# Changing a minibinder against a Eubacteriales nucleotidyltransferase domain-containing protein

A helical glutamine, set among isoleucine, phenylalanine and aspartate side chains, marks this site on a nucleotidyltransferase domain-containing protein from Eubacteriales. All structures and binding outcomes here are computed predictions, not assay results.

Target sequence, possibly a single domain: MEKIIEYIKQKYNPLSIILYGSYANGTNNLNSDFDALVISYDHEQFHDTSFVNDIQLDVFVYPASYFDGEFDCNNFIQIFDGKIIVDNEERGKTLQMKVLSYLQNRPQKQKQKWMQMSIGASRCLHE

Starting 73-residue minibinder: QLTRREARFSLALIEAFADLRRRGASEEELRRFWAPQKSKWNQYGGDLLLPHIEDPELKEDARALIRFANRNR

The predicted pose of the binder on its target:
């Protein structure tokens, strides 16, 4: 993982690196992709799928300016429980909190549909 | 089985995908939406929700995403 983080730092000049998926929760194995969202000071939007240190990257890069305007939180749902490993100017934390707020404050209709779900995880429905 | 967080994530994706389709999003736009989400969808077993969804509209929306996800692994 250190080599991948160094690669990202050198290539993208990150303000923030947010891990998600198996590397964020420690369930990664030898076949796991390295999933991250990178907020860059100056790099254009890019999807890095390179092979680094024998690991398949699945890294999404955005310029910080992308988040200065209006954007659709639906495109960033993956980071709601992500692990922030680099966070200059709290740009990663700000984005993550907006995504969490979006998910928690979805319209009542959407929350009602979720609450109607009859599943084996029903004992975990209360937040 | 799914935790509350995993179910909430998967339901949010189902609803977001359905909204994009209703707004006339192109296949390319749907693929751009899907690309960053598919890893967690697979990790969380999003397709496992289907038999537990009782609302017919939401169930059809879930089927649409499941079909799309299978075409775009």
């Amino acid at each position: 993982m250190e080599k991948i983080i160094e690669y990202i730092k050198q290539k993208y000049n990150p303000l923030s690196i947010i891990l998600y998926g198996s590397y964020a929760n420690g369930t990664n194995n030898l076949n796991s992709d390295f999933d991250a969202l990178v907020i860059s000071y100056d790099h254009e939007q890019f999807h890095d799928t390179s092979f680094v240190n024998d690991i398949q990257l699945d890294v999404f890069v955005y310029p910080a300016s992308y988040f200065d305007g209006e954007f659709d939180c639906n495109n960033f749902i993956q980071i709601f429980d992500g692990k922030i490993i680099v966070d200059n100017e709290e740009r990663g934390k700000t984005l993550q909190m907006k995504v969490l707020s979006y998910l928690q404050n979805r319209p009542q209709k959407q929350k009602q549909k979720w609450m109607q779900m009859s599943i084996g995880a029903s004992r975990c429905l209360h937040e | 089985q799914l935790t509350r967080r995993e179910a909430r994530f998967s339901l949010a994706l189902i609803e977001a995908f359905a909204d994009l389709r209703r707004r006339g999003a192109s296949e390319e736009e749907l693929r751009r939406f899907w690309a960053p989400q598919k890893s967690k969808w697979n990790q969380y077993g999003g397709d496992l929700l289907l038999p537990h969804i009782e609302d017919p509209e939401l169930k059809e929306d879930a089927r649409a995403l499941i079909r799309f996800a299978n075409r775009n692994r």

All changes are in the binder. Each candidate is built from and compared with the reference, the best design so far.

## Q to E at position 37, D to E at position 55

This candidate is predicted to behave as a severely compromised binder. In the reference, binder Q37 on helix 2 hydrogen-bonds to the target's Q78 side chain and the backbone of N75 and Q78, while binder loop residue D55 has no lasting contact. The candidate yields no reliable complex, possibly because glutamate cannot donate hydrogen bonds as glutamine does.

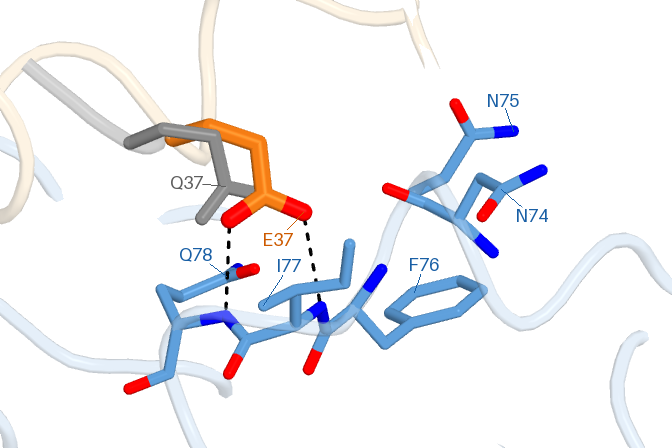
Q to E at position 37, with the old side chain gray, the new one orange and target residues, including N75 and Q78, blue. Only one of the repeated predictions is pictured each time, with dashes for its possible hydrogen bonds; some don't hold up in repeat predictions, and the text doesn't count them.

## D to E at position 55

Alone, this change presumably leaves the binder on par with the reference. The longer side chain only grazes target K109, and binder Q37 loses its bond to target N75. This points to position 37 as the cause of the previous drop.

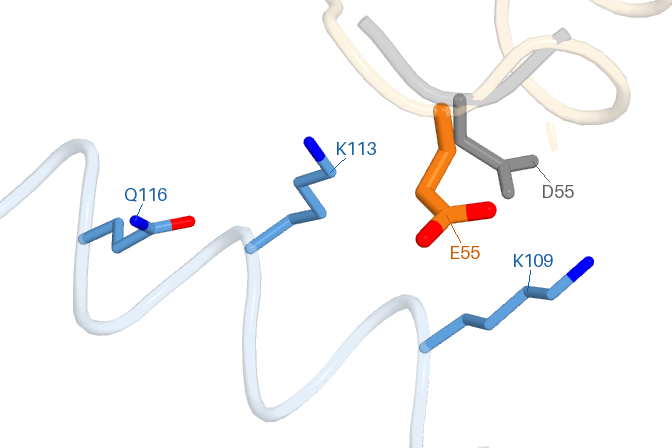
D to E at position 55, near target K109, K113 and Q116.

## R to H at position 5, P to F at position 36

With these changes, engagement with the target will likely be severely impaired. Binder R5 on helix 1 rests against target F80, and binder P36 on helix 2 against target F60. The candidate cannot be placed with confidence. A phenyl ring may crowd proline's space, but either change could be responsible.

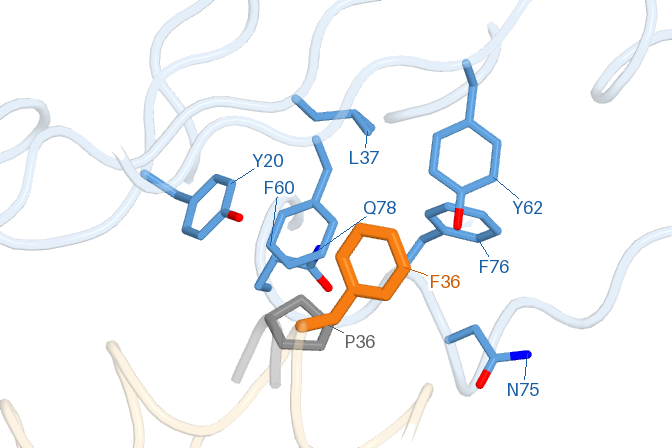
P to F at position 36, near target Y20, F60 and Q78.

## Q to N at position 37

This candidate is modelled as a compromised binder, with no dependable bound arrangement. Asparagine keeps the amide but is one carbon shorter, so the hydrogen bonds around target Q78 probably depend on reach as well as chemistry.

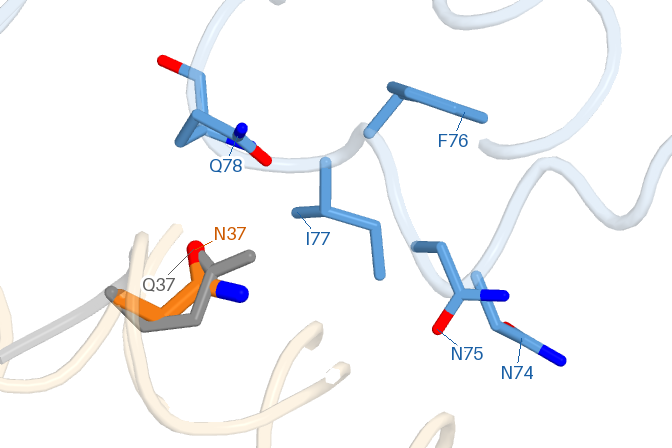
Q to N at position 37, beside target N75, I77 and Q78.

## R to K at position 4

Predicted binding is on par with the reference. Binder R4 on helix 1 lies against target W114, H126 and E127 and bonds to the H126 backbone. Lysine meets target M115 instead, and the binder shifts, gaining contacts with target I77, Q78 and Q110 that may offset the loss.

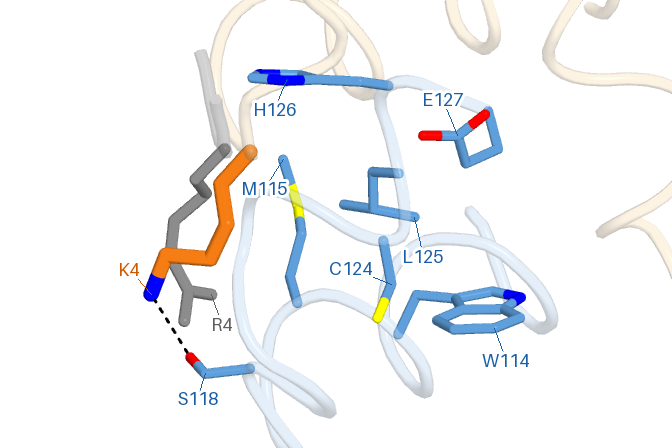
R to K at position 4, near target W114, M115, H126 and E127.

## E to K at position 15

If the binder takes this change, its engagement is expected to be greatly impaired. Binder E15 on helix 1 forms a salt bridge with target R106. Lysine gives no credible complex, plausibly because attraction becomes repulsion between two positive charges.

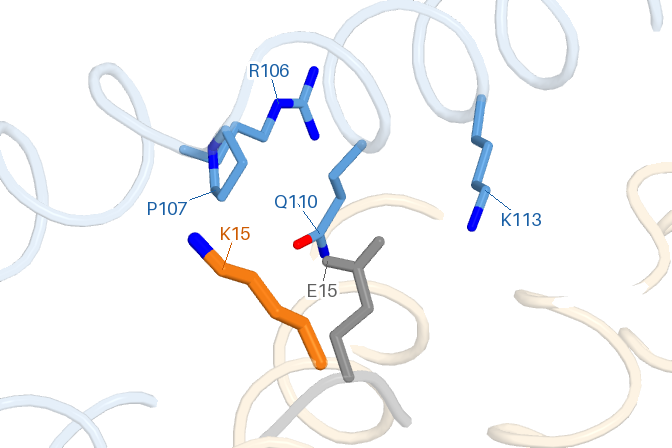
E to K at position 15, near target R106 and Q110.

## A to V at position 35, E to G at position 57

The pair gives a badly compromised binder in the prediction. Binder A35 on helix 2 sits against target F60, while binder E57 on helix 4 only brushes target K113. No trustworthy complex emerges. Branched valine may crowd the ring and glycine may loosen its helix, but the effects are not separated.

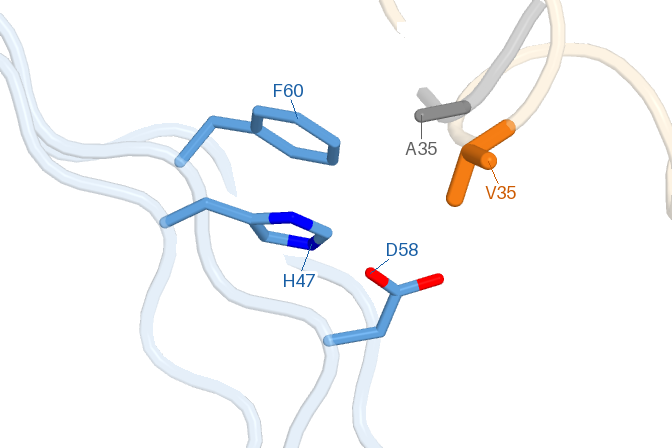
A to V at position 35, near target H47, D58 and F60.

## D to Y at position 55

Tyrosine presumably leaves binding level with the reference. Unlike aspartate, it leans on target K109 and Q110, and its backbone bonds to Q110 as the binder shifts. The added contacts bring no evident advantage.

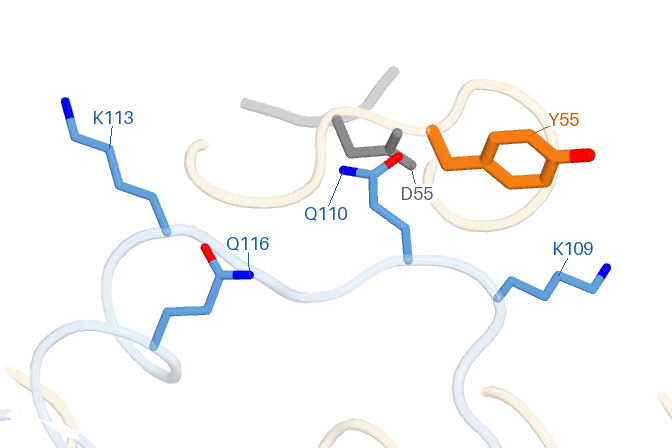
D to Y at position 55, beside target K109 and Q110.

## P to Y at position 36

Engagement will likely be severely impaired by this change. Proline's fit against target F60 gives way to a complex that cannot be modelled reliably. As with the candidate carrying phenylalanine here, the result suggests too little room for an aromatic ring.

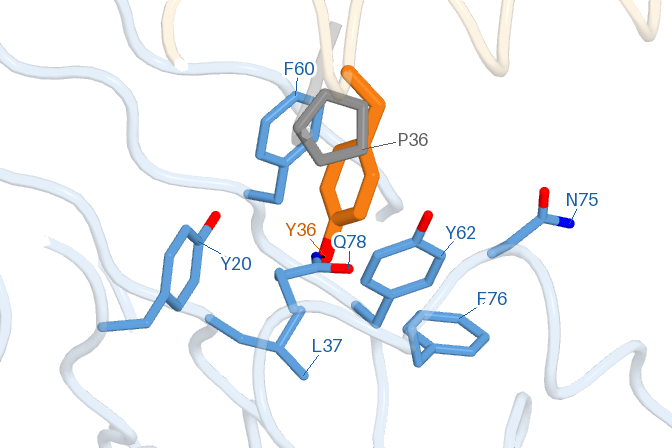
P to Y at position 36, near target Y20, F60 and Q78.

## A to R at position 7, H to E at position 52

This candidate is predicted to be an improved binder and becomes the reference. On helix 1, binder A7 touches target W114, whereas R7 has no lasting partner. On helix 3, binder H52 rests on target I119, whereas E52 only skims target Q110 and W114.

Elsewhere, binder F9 gains contact with target Q78, binder A12 meets target I77, and binder K40 bonds to the target's Q78 backbone, while binder Y44 leaves target F80. The benefit may come from this reseating, and neither change can be credited alone.

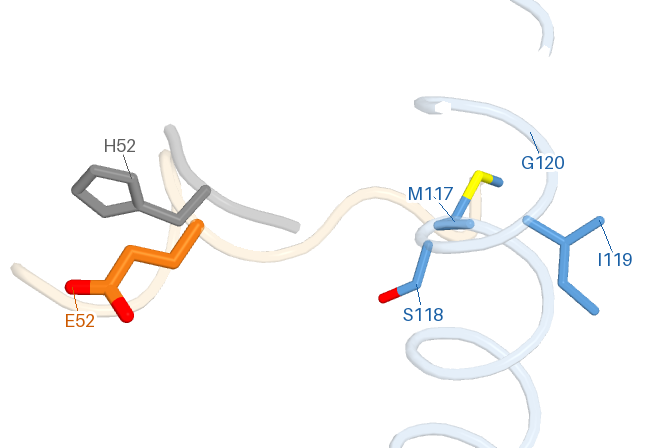
H to E at position 52, near target S118 and I119.

## Q to D at position 43, L to T at position 58

In computed binding, this pair is on par with the new reference. Binder Q43 on helix 2 now bonds to the backbone of target S22, a residue the shorter aspartate hardly reaches. On helix 4, threonine keeps leucine's contact with target Q110. New contacts elsewhere with target Q108 and Q110 may compensate for the lost bond.

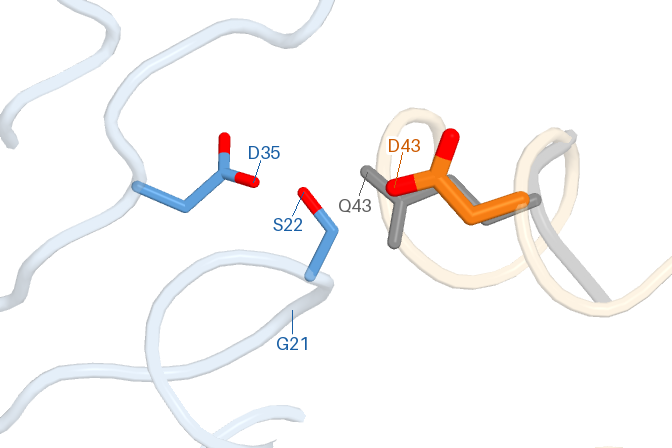
Q to D at position 43, near target G21, S22 and D35.

## Q to F at positions 37 and 43

With both phenylalanines, engagement is predicted to be greatly impaired. The binder's glutamines hydrogen-bond to target Q78 and S22, which phenyl rings cannot do, and no convincing complex results. Earlier candidates make position 37 the likelier cause, though this pair does not isolate it.

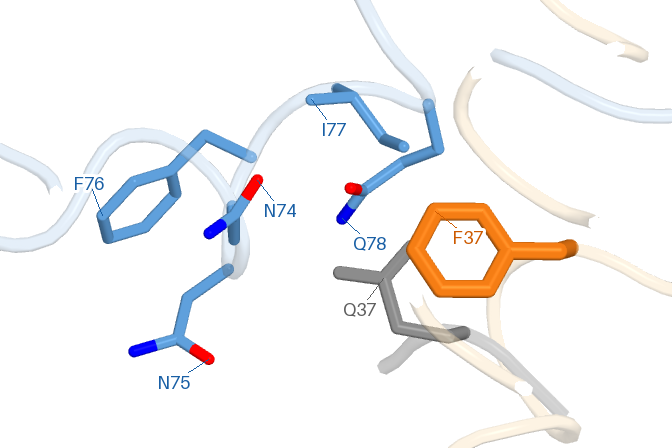
Q to F at position 37, beside target N75 and Q78.

## R to P at position 4, Q to D at position 43

This candidate is modelled as equivalent to the reference. Binder R4 has no stable target contact by now, and proline is often tolerated near the start of a helix. Binder D43 again gives up the bond to target S22, which appears dispensable.

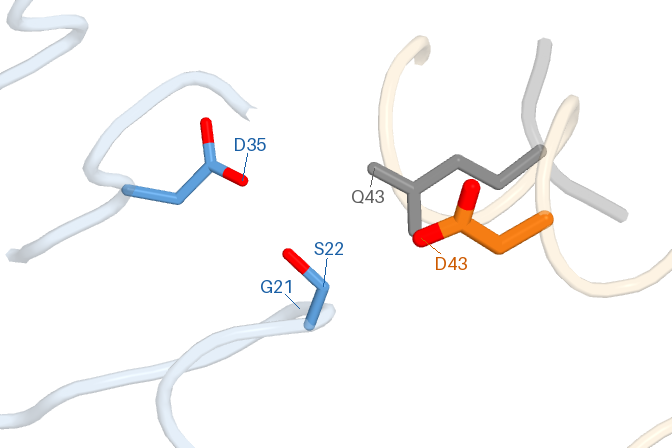
Q to D at position 43, with target G21, S22 and D35.

## E to S at position 28

Serine presumably keeps binding on par with the reference. Neither side chain at this helix 2 position holds a contact with the target, which probably explains the indifference.

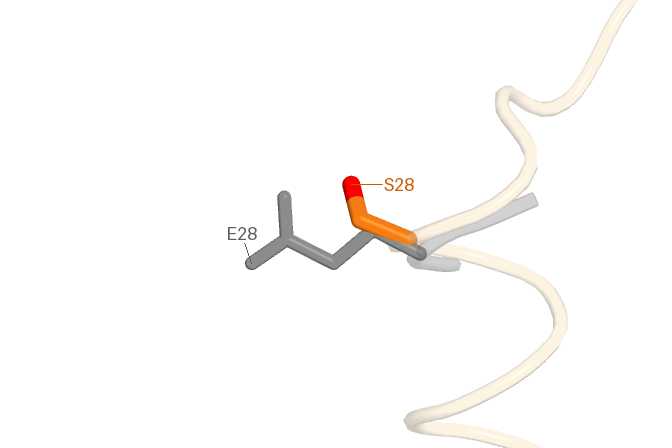
E to S at position 28, with no target residue close enough to draw.

## L to V at position 13

If the binder takes this change, its engagement will likely be enhanced, and valine is carried forward. Leucine on helix 1 lies against target I77, while the smaller valine only just reaches it. The contacts do not explain the gain.

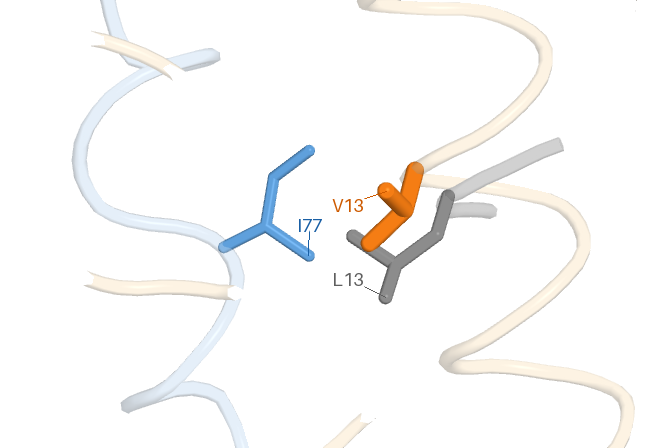
L to V at position 13, beside target I77.

## I to M at position 53

This candidate is expected to bind much like the reference. Binder I53, in a loop, makes only glancing contact with target Q110, and methionine keeps no steady contact, so there seems little to lose.

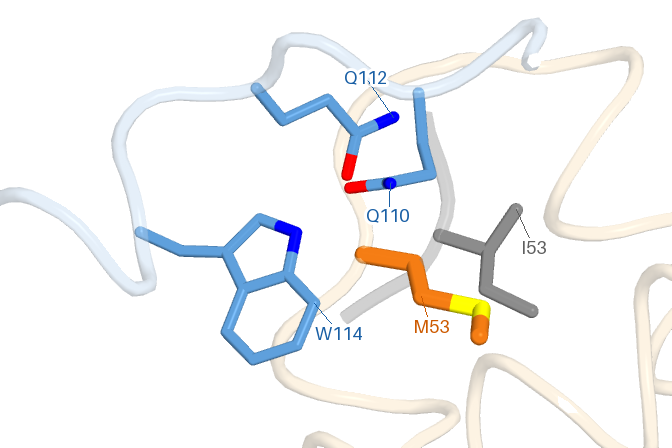
I to M at position 53, near target Q110, Q112 and W114.

## S to K at position 39

Predicted binding is inferior to the reference. Binder S39 on helix 2 hydrogen-bonds to target D35, whereas lysine forms salt bridges with target D33 and D58. Despite other added contacts, binder K40 loses its packing against target Y20 and Q78, and binder Q43 its bond to target S22. The long side chain may win its charge pairs by unsettling its neighbours.

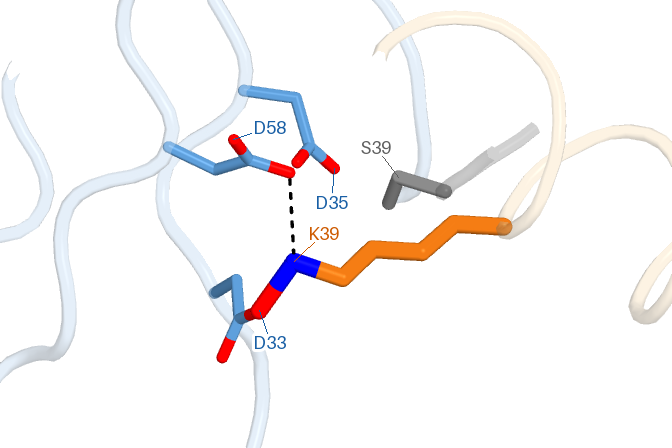
S to K at position 39, near target D33, D35 and D58.

## R to N at position 5, L to K at position 20

With these helix 1 changes, engagement is predicted to be enhanced, and both are kept. Binder R5, by now salt-bridged to target D81, becomes an asparagine resting on target F80. Binder L20 scarcely meets target D72, but lysine forms a salt bridge with it and a hydrogen bond to target N75. Binder V13 also settles against target I77. Lysine's match to this polar patch is a plausible source of the gain, although neither change is tested alone.

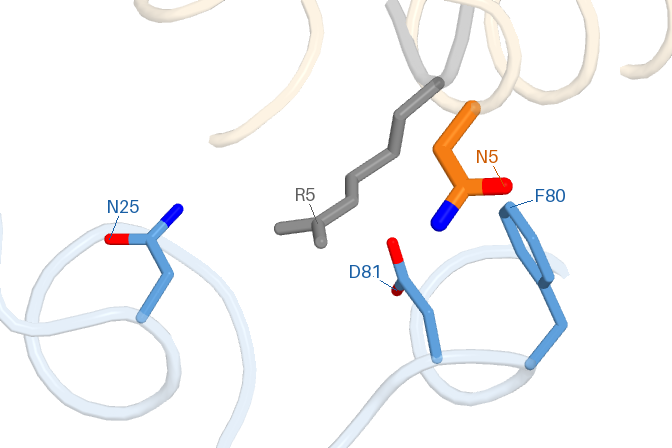
R to N at position 5, near target N25, F80 and D81.

## The resulting design

The best design overall carries R to N at position 5, A to R at 7, L to V at 13, L to K at 20 and H to E at 52. It is predicted to bind far better than the start, with a confidently modelled interface.

Final sequence: QLTRNERRFSLAVIEAFADKRRRGASEEELRRFWAPQKSKWNQYGGDLLLPEIEDPELKEDARALIRFANRNR

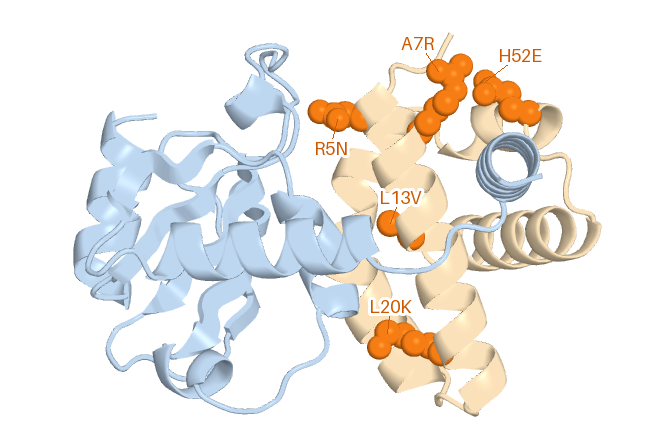
The whole final complex, with the target pale blue, the binder pale orange and side chains that differ from the start as orange spheres.

## What this target wants from a binder

The predictions favor an interface centred on target Q78. On binder helix 2, they favor glutamine at 37 for its amide and reach, compact residues at 35 and 36 against target F60, and serine at 39 facing target D35. Binder K40, never varied, links target Y20, Q78 and D81.

On binder helix 1, nonpolar F9, A12 and V13 cover target I77. The favored design adds complementary charges, with glutamate at 15 for target R106 and lysine at 20 for target D72, the latter supported only as part of a pair. Binder positions 4, 28, 53 and 55 tolerate the changes tried, as do 43 with aspartate and 58 with threonine.

The predictions argue against shortening or charging binder Q37, placing an aromatic ring at 36, reversing the charge at 15, or putting a long lysine at 39, even when it adds salt bridges.